What a Flavobacterium HTH domain asks of a small binding protein

Our target is an HTH domain-containing protein from Flavobacterium, and the sequence shown may be one domain of it. HTH, or helix-turn-helix, domains are best known for binding DNA. The target's sequence is: MDIRIIIRIHDCIKNSWTGTPKQLSEKLKVSERTLYNYIFFMKNDLKVPIEFYKVKRDYMYKGECSLKFENE

Against it we set a minibinder of 74 residues, the first reference: QIKSIEITIRKEKGFYRIDVIIDFDKNYPSIKVDYVKGYYNADSEKIAKAIEKLVRENFPDAKEIEIIFYFKNQ

Here is the predicted structure of the unmutated complex.
Amino acid sequence: MDIRIIIRIHDCIKNSWTGTPKQLSEKLKVSERTLYNYIFFMKNDLKVPIEFYKVKRDYMYKGECSLKFENE
Amino acid sequence: QIKSIEITIRKEKGFYRIDVIIDFDKNYPSIKVDYVKGYYNADSEKIAKAIEKLVRENFPDAKEIEIIFYFKNQ
Repeated sequence: MDIRIIIRIHDCIKNSWTGTPKQLSEKLKVSERTLYNYIFFMKNDLKVPIEFYKVKRDYMYKGECSLKFENE
Repeated sequence: QIKSIEITIRKEKGFYRIDVIIDFDKNYPSIKVDYVKGYYNADSEKIAKAIEKLVRENFPDAKEIEIIFYFKNQ
């Protein structure tokens, strides 16, 4: 599981730029299956408060989330 | 039940240190942090294992991973 993709998903959700699962998977250049696997990991394993709102067709945080990688 | 979560991954002196800052919903009882072997509940244990897996998959040369939980609730 690629940490760079997780950070990109976070950035899209934070900025409300995800769109539908198909649209987001296309932006990330991954399959929809791969995207669902990333979202599942973030929600269930990392406990990140992600929800999909069908009316807005968008992934959103149901709380606050910050994911950072600081390389030195 | 988690109001907010912040995860920061740092490479320090050839080791990886991960700081996890968790804030619980204000309507949830405060969890007193008793020092017991570094895990405070099932969620923190699951988060720690998930982070370790993620770090080792992305940084195969990692030798030591330290995960520190900070709970904003005092």

Where do the two meet? The target offers a strand, S66 to N71, flanked by loop residues such as V48 and E64, and beside it a greasy patch with M1, I3, I6, F41 and L46. The binder lays its first strand, roughly I2 to E12, along the target's strand, backbone to backbone, and sets the helix from D43 to N58 over the patch. Both the structures and the effects on binding come from a prediction model's scoring of the interface; none of it is measured.

Suppose we begin with E6D/I47K. In the reference, the binder's E6 sits on the first strand, against the target's S66 and in a salt bridge with its K68. The binder's I47, on the helix, packs on the target's L46 and K47. What happens if one side chain is shortened and the other becomes charged?

This design is predicted to bind far worse, and the reference stays. The model settles on no reliable placement, so there are no new contacts to read. A likely contributor is I47K, which would bring a positive charge towards the target's own K47.

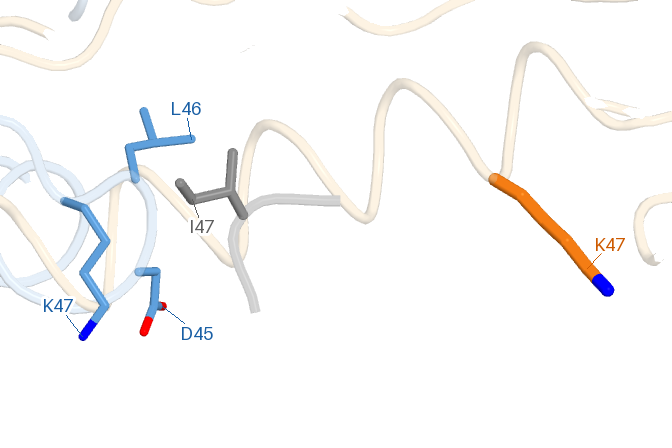
Binder mutation I47K near the target's D45, L46 and K47, with the old side chain in gray, the new one in orange and the target's residues in blue. Throughout, dashed lines are the polar contacts of just the one model drawn; the text follows the consensus of the predictions, so the two can differ.

What should we expect of I7T/A50P/N58L? The binder's I7 packs on the target's L67 from the middle of the strand, while its backbone bonds to S66 and K68. On the helix, A50 rests on the target's F41 and D45, and N58 hydrogen-bonds to the backbone of M1 and I3.

In silico it underperforms the reference by a wide margin, and none of it is kept. Again the pose is too uncertain to interpret. Proline tends to break helices, so A50P is a natural suspect, though three mutations arrive together.

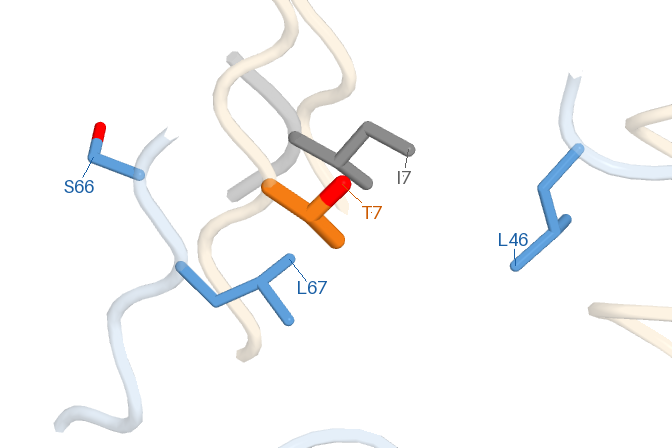
Binder mutation I7T beside the target's L46, S66 and L67.

Can a mutation as small as leucine for isoleucine matter? Take I31P/Y35K/I51L. The binder's I31 and Y35 lie in loops without a lasting contact to the target, and I51, on the helix, only grazes the target's L46.

This design outperforms the reference in silico and becomes the new reference, carrying all three mutations. L51 now packs properly on the target's L46, which may help. The two loop mutations still touch nothing, and their share is unknown.

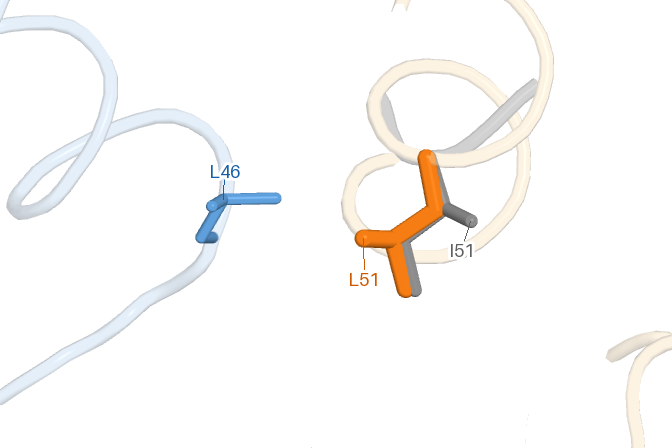
Binder mutation I51L facing the target's L46.

Now consider more bulk: I9W/A50L/E57D. The binder's I9 packs on the target's F69 and pairs by backbone with K68 and E70. A50 sits against F41 and D45, and E57 hydrogen-bonds to the backbone of M1. Does a larger surface pay?

The prediction is far worse binding, so the reference stands. W9 does gain the target's L67 while keeping F69, but L50 loses F41, D57 loses M1, and the binder's K46 gives up its salt bridge with D45. Perhaps leucine is too large where alanine fitted.

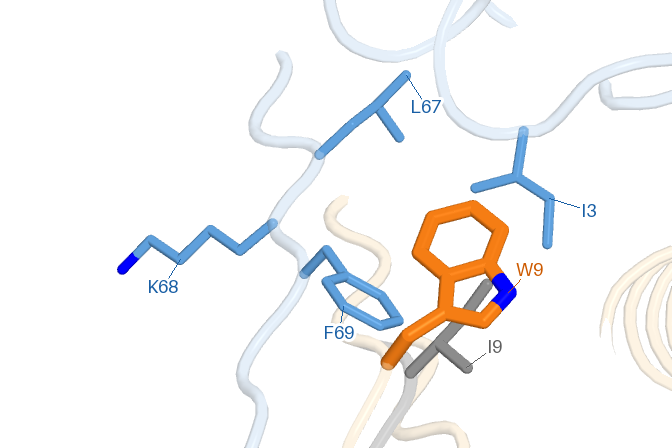
Binder mutation I9W among the target's I3, L67, K68 and F69.

What if position 51 goes back to isoleucine, in F15Y/L51I? The binder's F15, on its second strand, has no steady contact with the target; L51 packs on the target's L46.

The design is predicted to bind worse than the reference, which is unchanged. I51 merely brushes L46 again, and the binder's I5 no longer packs on the target's V48. Leucine may simply reach L46 better, although F15Y came along too.

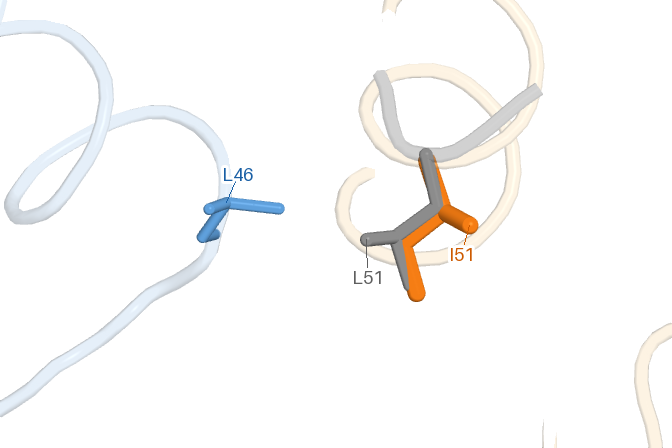
Binder mutation L51I facing the target's L46.

How much grease does the strand need? I5T/I9L/E57R asks this at two places. The binder's I5 packs on the target's V48, I9 packs on F69, and both pair by backbone with the target. E57 holds the backbone of M1.

It underperforms the reference in silico and is set aside. T5 keeps its backbone bonds to E64 and S66 but loses V48; L9 keeps everything I9 had; R57 has only a marginal touch on M1. The smaller, more polar threonine plausibly costs some packing, yet the loss at M1 could matter as much.

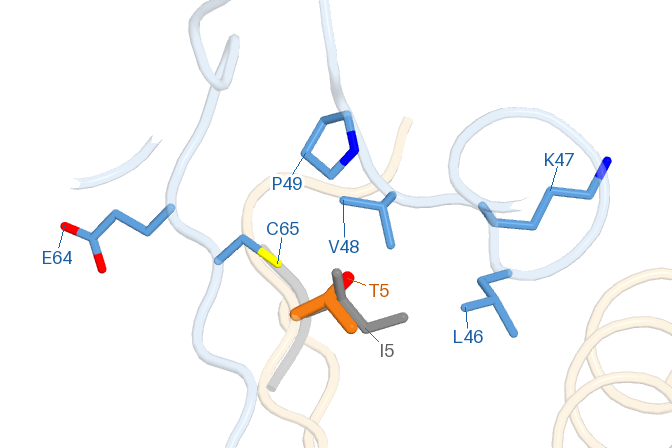
Binder mutation I5T near the target's L46, K47, V48, P49, E64 and C65.

Would the strand accept I9K/R10Y, with Y28K in a loop that makes no steady contact? The binder's I9 packs on the target's F69, and R10 forms a salt bridge with E70.

Predicted binding is worse, and the reference remains. Here the binder shifts along the target: K9 still packs on F69 but pairs by backbone with E70 and E72, and Y10 packs on E72. Tyrosine carries no charge to replace R10's salt bridge, which may be part of the cost.

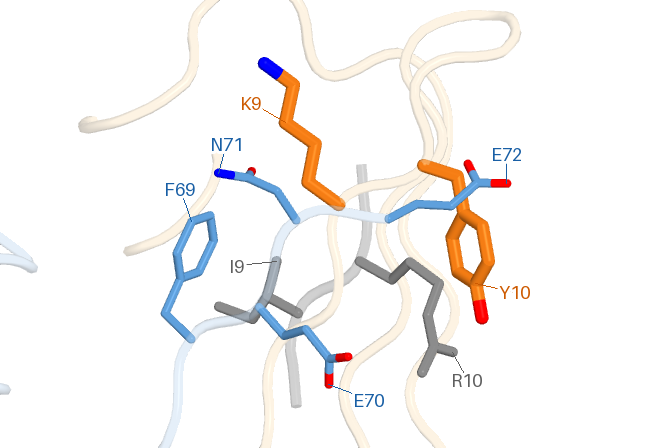
Binder mutations I9K and R10Y near the target's F69, E70, N71 and E72.

Does the strand care which greasy residue it carries? In I5L/E6L, the binder's I5 packs on the target's V48, and E6 now touches only S66, its salt bridge with K68 being absent from the current reference.

The result is level with the reference, so nothing is adopted. L5 and L6 keep the contacts of the residues they replace, and the binder's Y16 gains the target's F69. Similar size and greasiness probably explain why position 5 tolerates the swap.

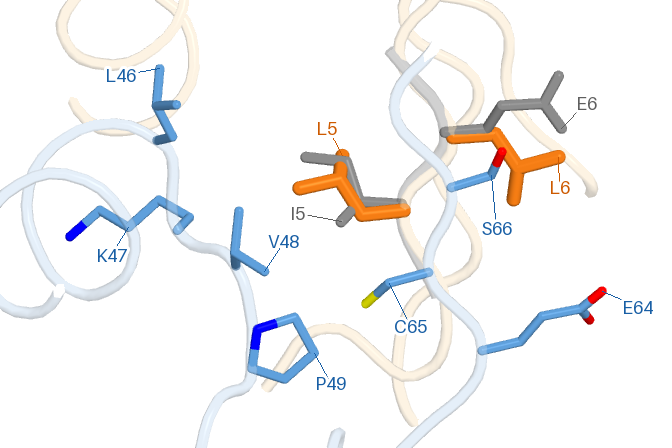
Binder mutations I5L and E6L near the target's L46, K47, V48, P49, E64, C65 and S66.

Keep E6L, then, and pair it with an aromatic ring: E6L/I9Y. The binder's E6 touches the target's S66, and I9 packs on F69. Is a ring on a ring an improvement?

The model says no: this design is expected to bind worse, and the reference holds. Y9 packs on both F69 and E70, but the binder's I5 loses V48 and its T8 loses E70. Since E6L was harmless in the previous design, suspicion falls on I9Y, perhaps because the larger ring disturbs its neighbors.

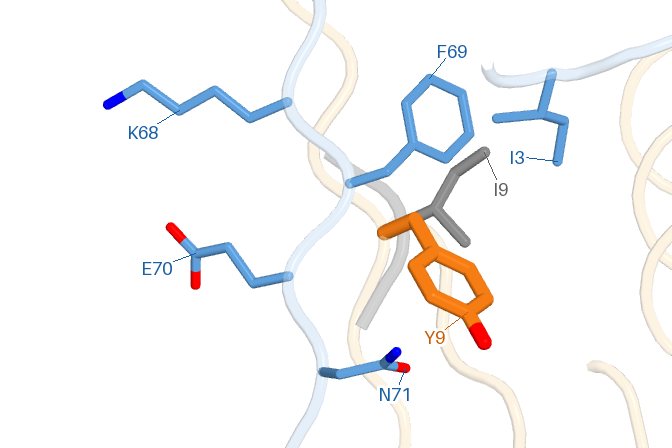
Binder mutation I9Y near the target's I3, K68, F69, E70 and N71.

Can charge be traded for grease in S4I/I9L/K46I? The binder's S4 touches the target's E64, and I9 packs on F69. K46, on the helix, has a salt bridge with D45 and a hydrogen bond to the backbone of N44, but lies close to the like-charged K47.

Against the reference there is no real difference in silico, and the reference stays. I4 moves to K47, L9 matches I9, and I46 packs on D45 without the salt bridge. Losing both an attraction and a repulsion may roughly cancel.

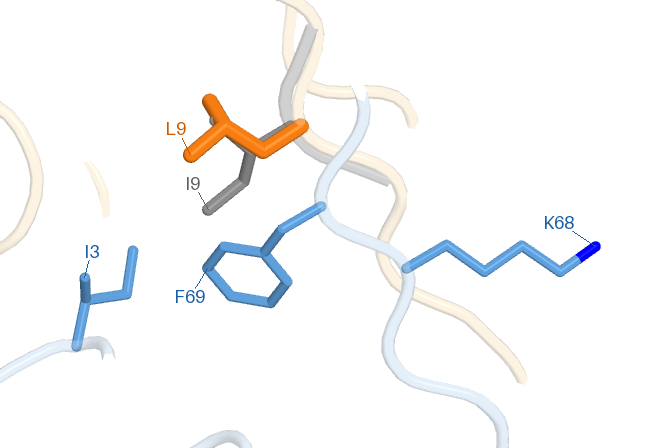
Binder mutation I9L near the target's I3, K68 and F69.

What about I7L/K46I/F71P? The binder's I7 packs on the target's L67, K46 bridges to D45, and F71, on the third strand, has no steady contact.

This one is predicted to bind worse, so the reference is kept. L7 retains all of I7's contacts, I46 packs on D45 and K47, and the binder's K72 even gains a salt bridge with E64. The contacts do not explain the drop; proline can disrupt a strand, so F71P may harm the binder's own fold.

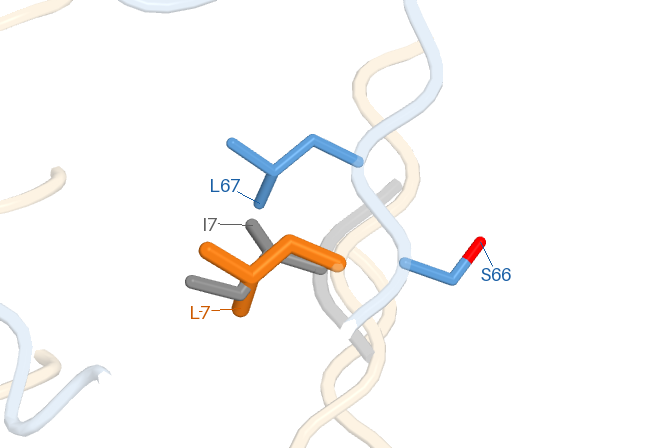
Binder mutation I7L beside the target's S66 and L67.

Which matters more, strand or helix? S4N/R10V/L54P touches both. The binder's S4 lies against the target's E64, R10 bridges to E70, and L54 packs from the helix on M1, I3 and I6.

The design falls far below the reference in silico and is dropped. No dependable pose emerges, so the question stays open. Proline within the helix is a plausible cause, but R10V also removes a charge that faced E70.

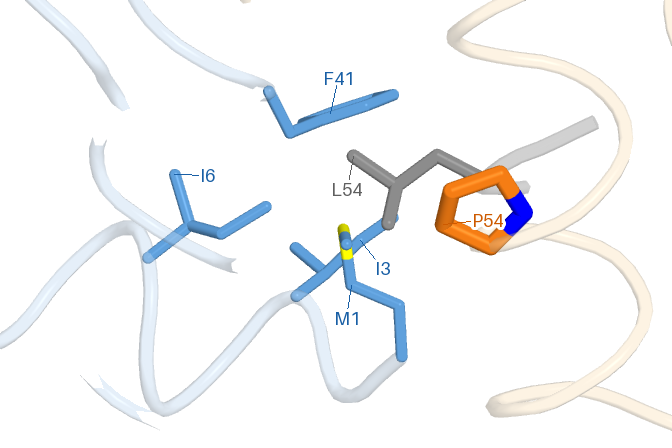
Binder mutation L54P near the target's M1, I3, I6 and F41.

Next comes I7S/K11R/E57K. The binder's I7 packs on the target's L67, K11 pairs by backbone with E70 and E72, and E57 hydrogen-bonds to the backbone of M1. Can backbone pairing alone hold the strand?

Predicted binding is far worse, and the reference is untouched. S7 keeps its backbone bonds but loses L67, R11 pairs just as K11 did, and K57 scarcely meets M1. Small, polar serine probably cannot replace isoleucine's greasy packing, though E57K may share the blame.

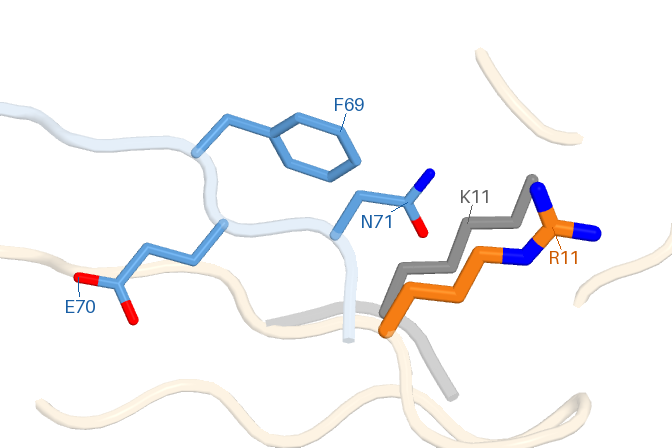
Binder mutation K11R near the target's F69, E70 and N71.

And K11R with F24Y instead? The binder's K11 pairs by backbone with the target's E70 and E72, while F24, on the second strand, has no steady contact.

This design is predicted to bind better than the reference and replaces it, with both mutations carried forward. R11 keeps the backbone pairing and adds packing on the target's F69. Arginine's larger side chain may account for that, but F24Y's part cannot be separated.

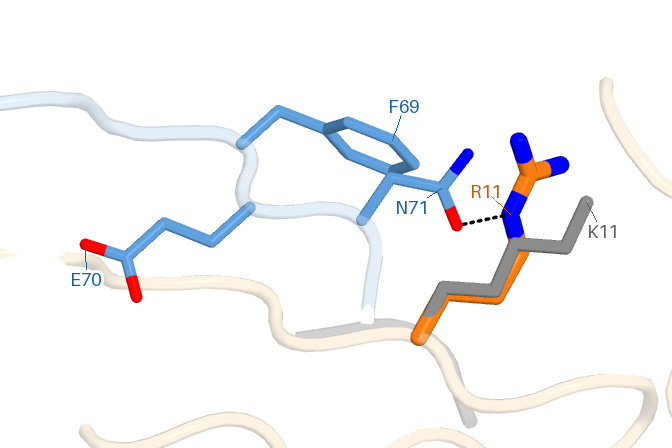
Binder mutation K11R near the target's F69, E70 and N71.

Now R10K/A50P/L54H: the binder's R10 bridges to the target's E70, A50 rests on F41 and D45, and L54 packs on M1, I3 and I6. Is keeping the positive charge at position 10 enough?

Not in this company. The design is far worse than the reference by prediction, and the reference stays. Its pose is unreliable, as it was with A50P before. A broken helix is again the likely suspect, with polar histidine a poor match for the greasy patch.

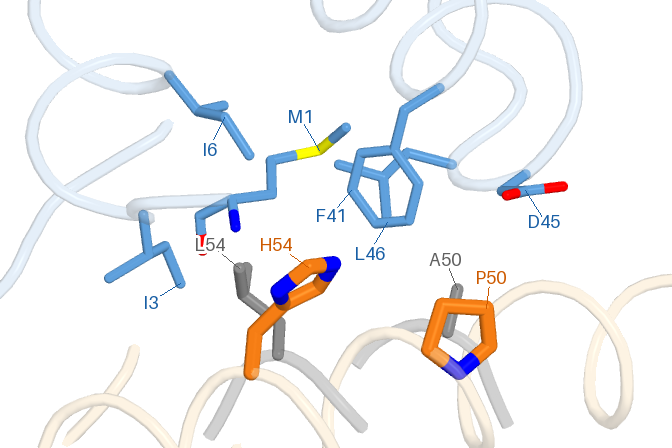
Binder mutations L54H and A50P near the target's M1, I3, I6, F41, D45 and L46.

What becomes of I7L/R10Y/L51I? The binder's I7 packs on the target's L67, R10 bridges to E70, and L51 packs on L46.

It underperforms the reference heavily in silico and is not kept. L7 holds its contacts, Y10 packs on E70 without a salt bridge, and I51 barely reaches L46. The lost charge pairing at position 10 may weigh most, but the three mutations are not separated.

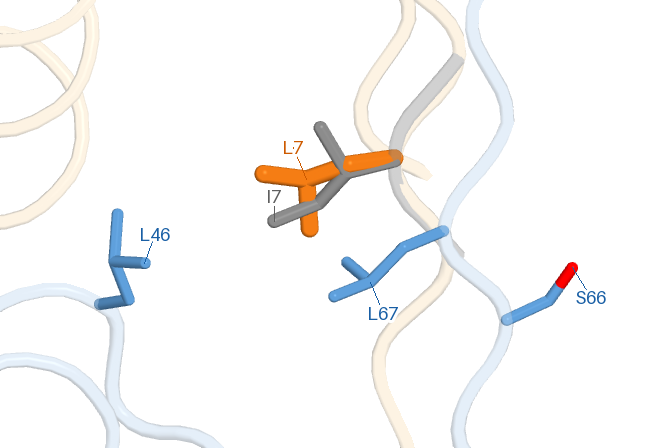
Binder mutation I7L near the target's L46, S66 and L67.

Could aromatics replace charge on both elements, in R10Y/K46Y/F59I? The binder's R10 bridges to the target's E70 and K46 to D45, while F59, just after the helix, packs on I3 and F69.

The expected binding is far worse, and the reference stands. Y10 packs on E70, Y46 turns to K47, and I59 hardly touches F69; the binder's R11 also loses F69. Two salt bridges and an aromatic contact disappear together, a plausible sum of losses.

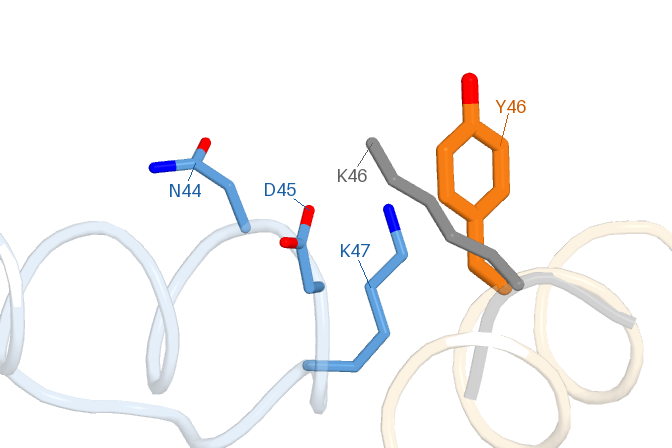
Binder mutation K46Y near the target's N44, D45 and K47.

Do more contacts mean better binding? Try I5W/T8Y, where the binder's I5 packs on the target's V48 and T8 on E70.

Here they do not: predicted binding is far worse, and the reference remains. W5 packs on V48, P49 and C65 and hydrogen-bonds to the backbone of L46, while Y8 moves to K68. Yet the binder's R11 loses F69. Two bulky side chains may strain the strand's fit.

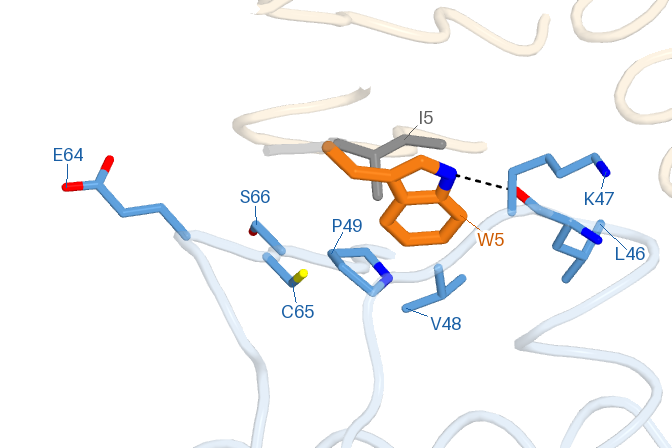
Binder mutation I5W near the target's L46, K47, V48, P49, E64, C65 and S66.

What if the charge at position 46 is kept but its carrier changed, in G14N/A42E/K46R? The binder's G14 and A42 have no steady contact. K46 bridges to the target's D45, bonds to the backbone of N44 and lies near K47.

This design outperforms the reference in silico, and all three mutations are adopted. R46 keeps those interactions and adds packing on N44; the binder's S4 and R11 also gain G63 and N71. Arginine's larger side chain may help, though G14N and A42E could contribute unseen.

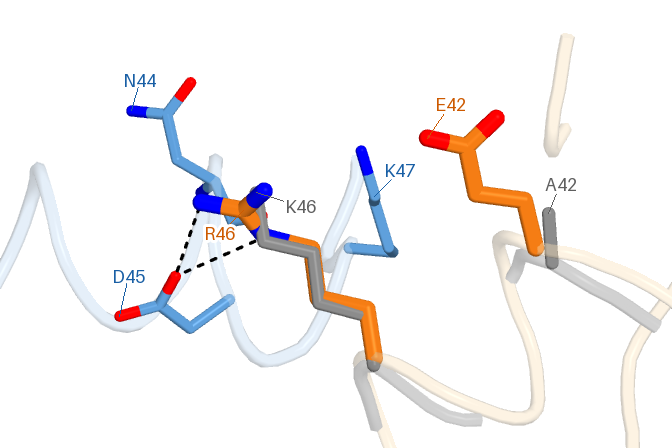
Binder mutations K46R and A42E near the target's N44, D45 and K47.

That last design is the best overall, and it is predicted to bind far better than the starting one. Its sequence is: QIKSIEITIRREKNFYRIDVIIDYDKNYPSPKVDKVKGYYNEDSERIAKALEKLVRENFPDAKEIEIIFYFKNQ

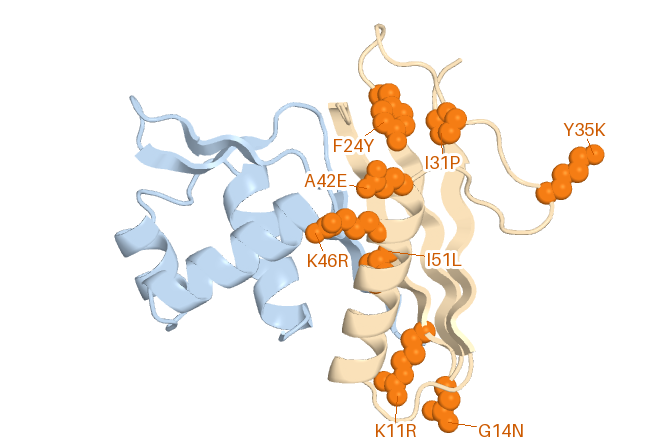
The whole final complex, with the target in pale blue, the binder in pale orange and the side chains that differ from the start as orange spheres.

So what does this target want from a binder? The predictions favor a strand paired along S66 to E72, with greasy, medium-sized side chains at binder positions 5, 7 and 9, facing the target's V48, L67 and F69. Leucine seems tolerable at 5 and 9; at 7 it appears only in losing combinations. Polar or bulky aromatic replacements at these positions never come out ahead. At 10, arginine opposite E70 is the safest choice, since every design that changes it loses, always in company. At 11, arginine can add contact with F69, but it did not rescue a design that also changed positions 7 and 57.

On the helix, the predictions favor a positive charge at 46 facing D45, with arginine in the best design; isoleucine there is neutral once and worse once. They also favor leucine at 51 against L46, leucine at 54 over M1, I3 and I6, and small alanine at 50 beside F41. Keep E57 and N58 for the backbone around M1, and F59 for I3 and F69. Avoid proline within this helix, and avoid lysine at 47, close to the target's K47. Most of these mutations were tried in groups, so treat each lesson as a strong hint, not an isolated proof.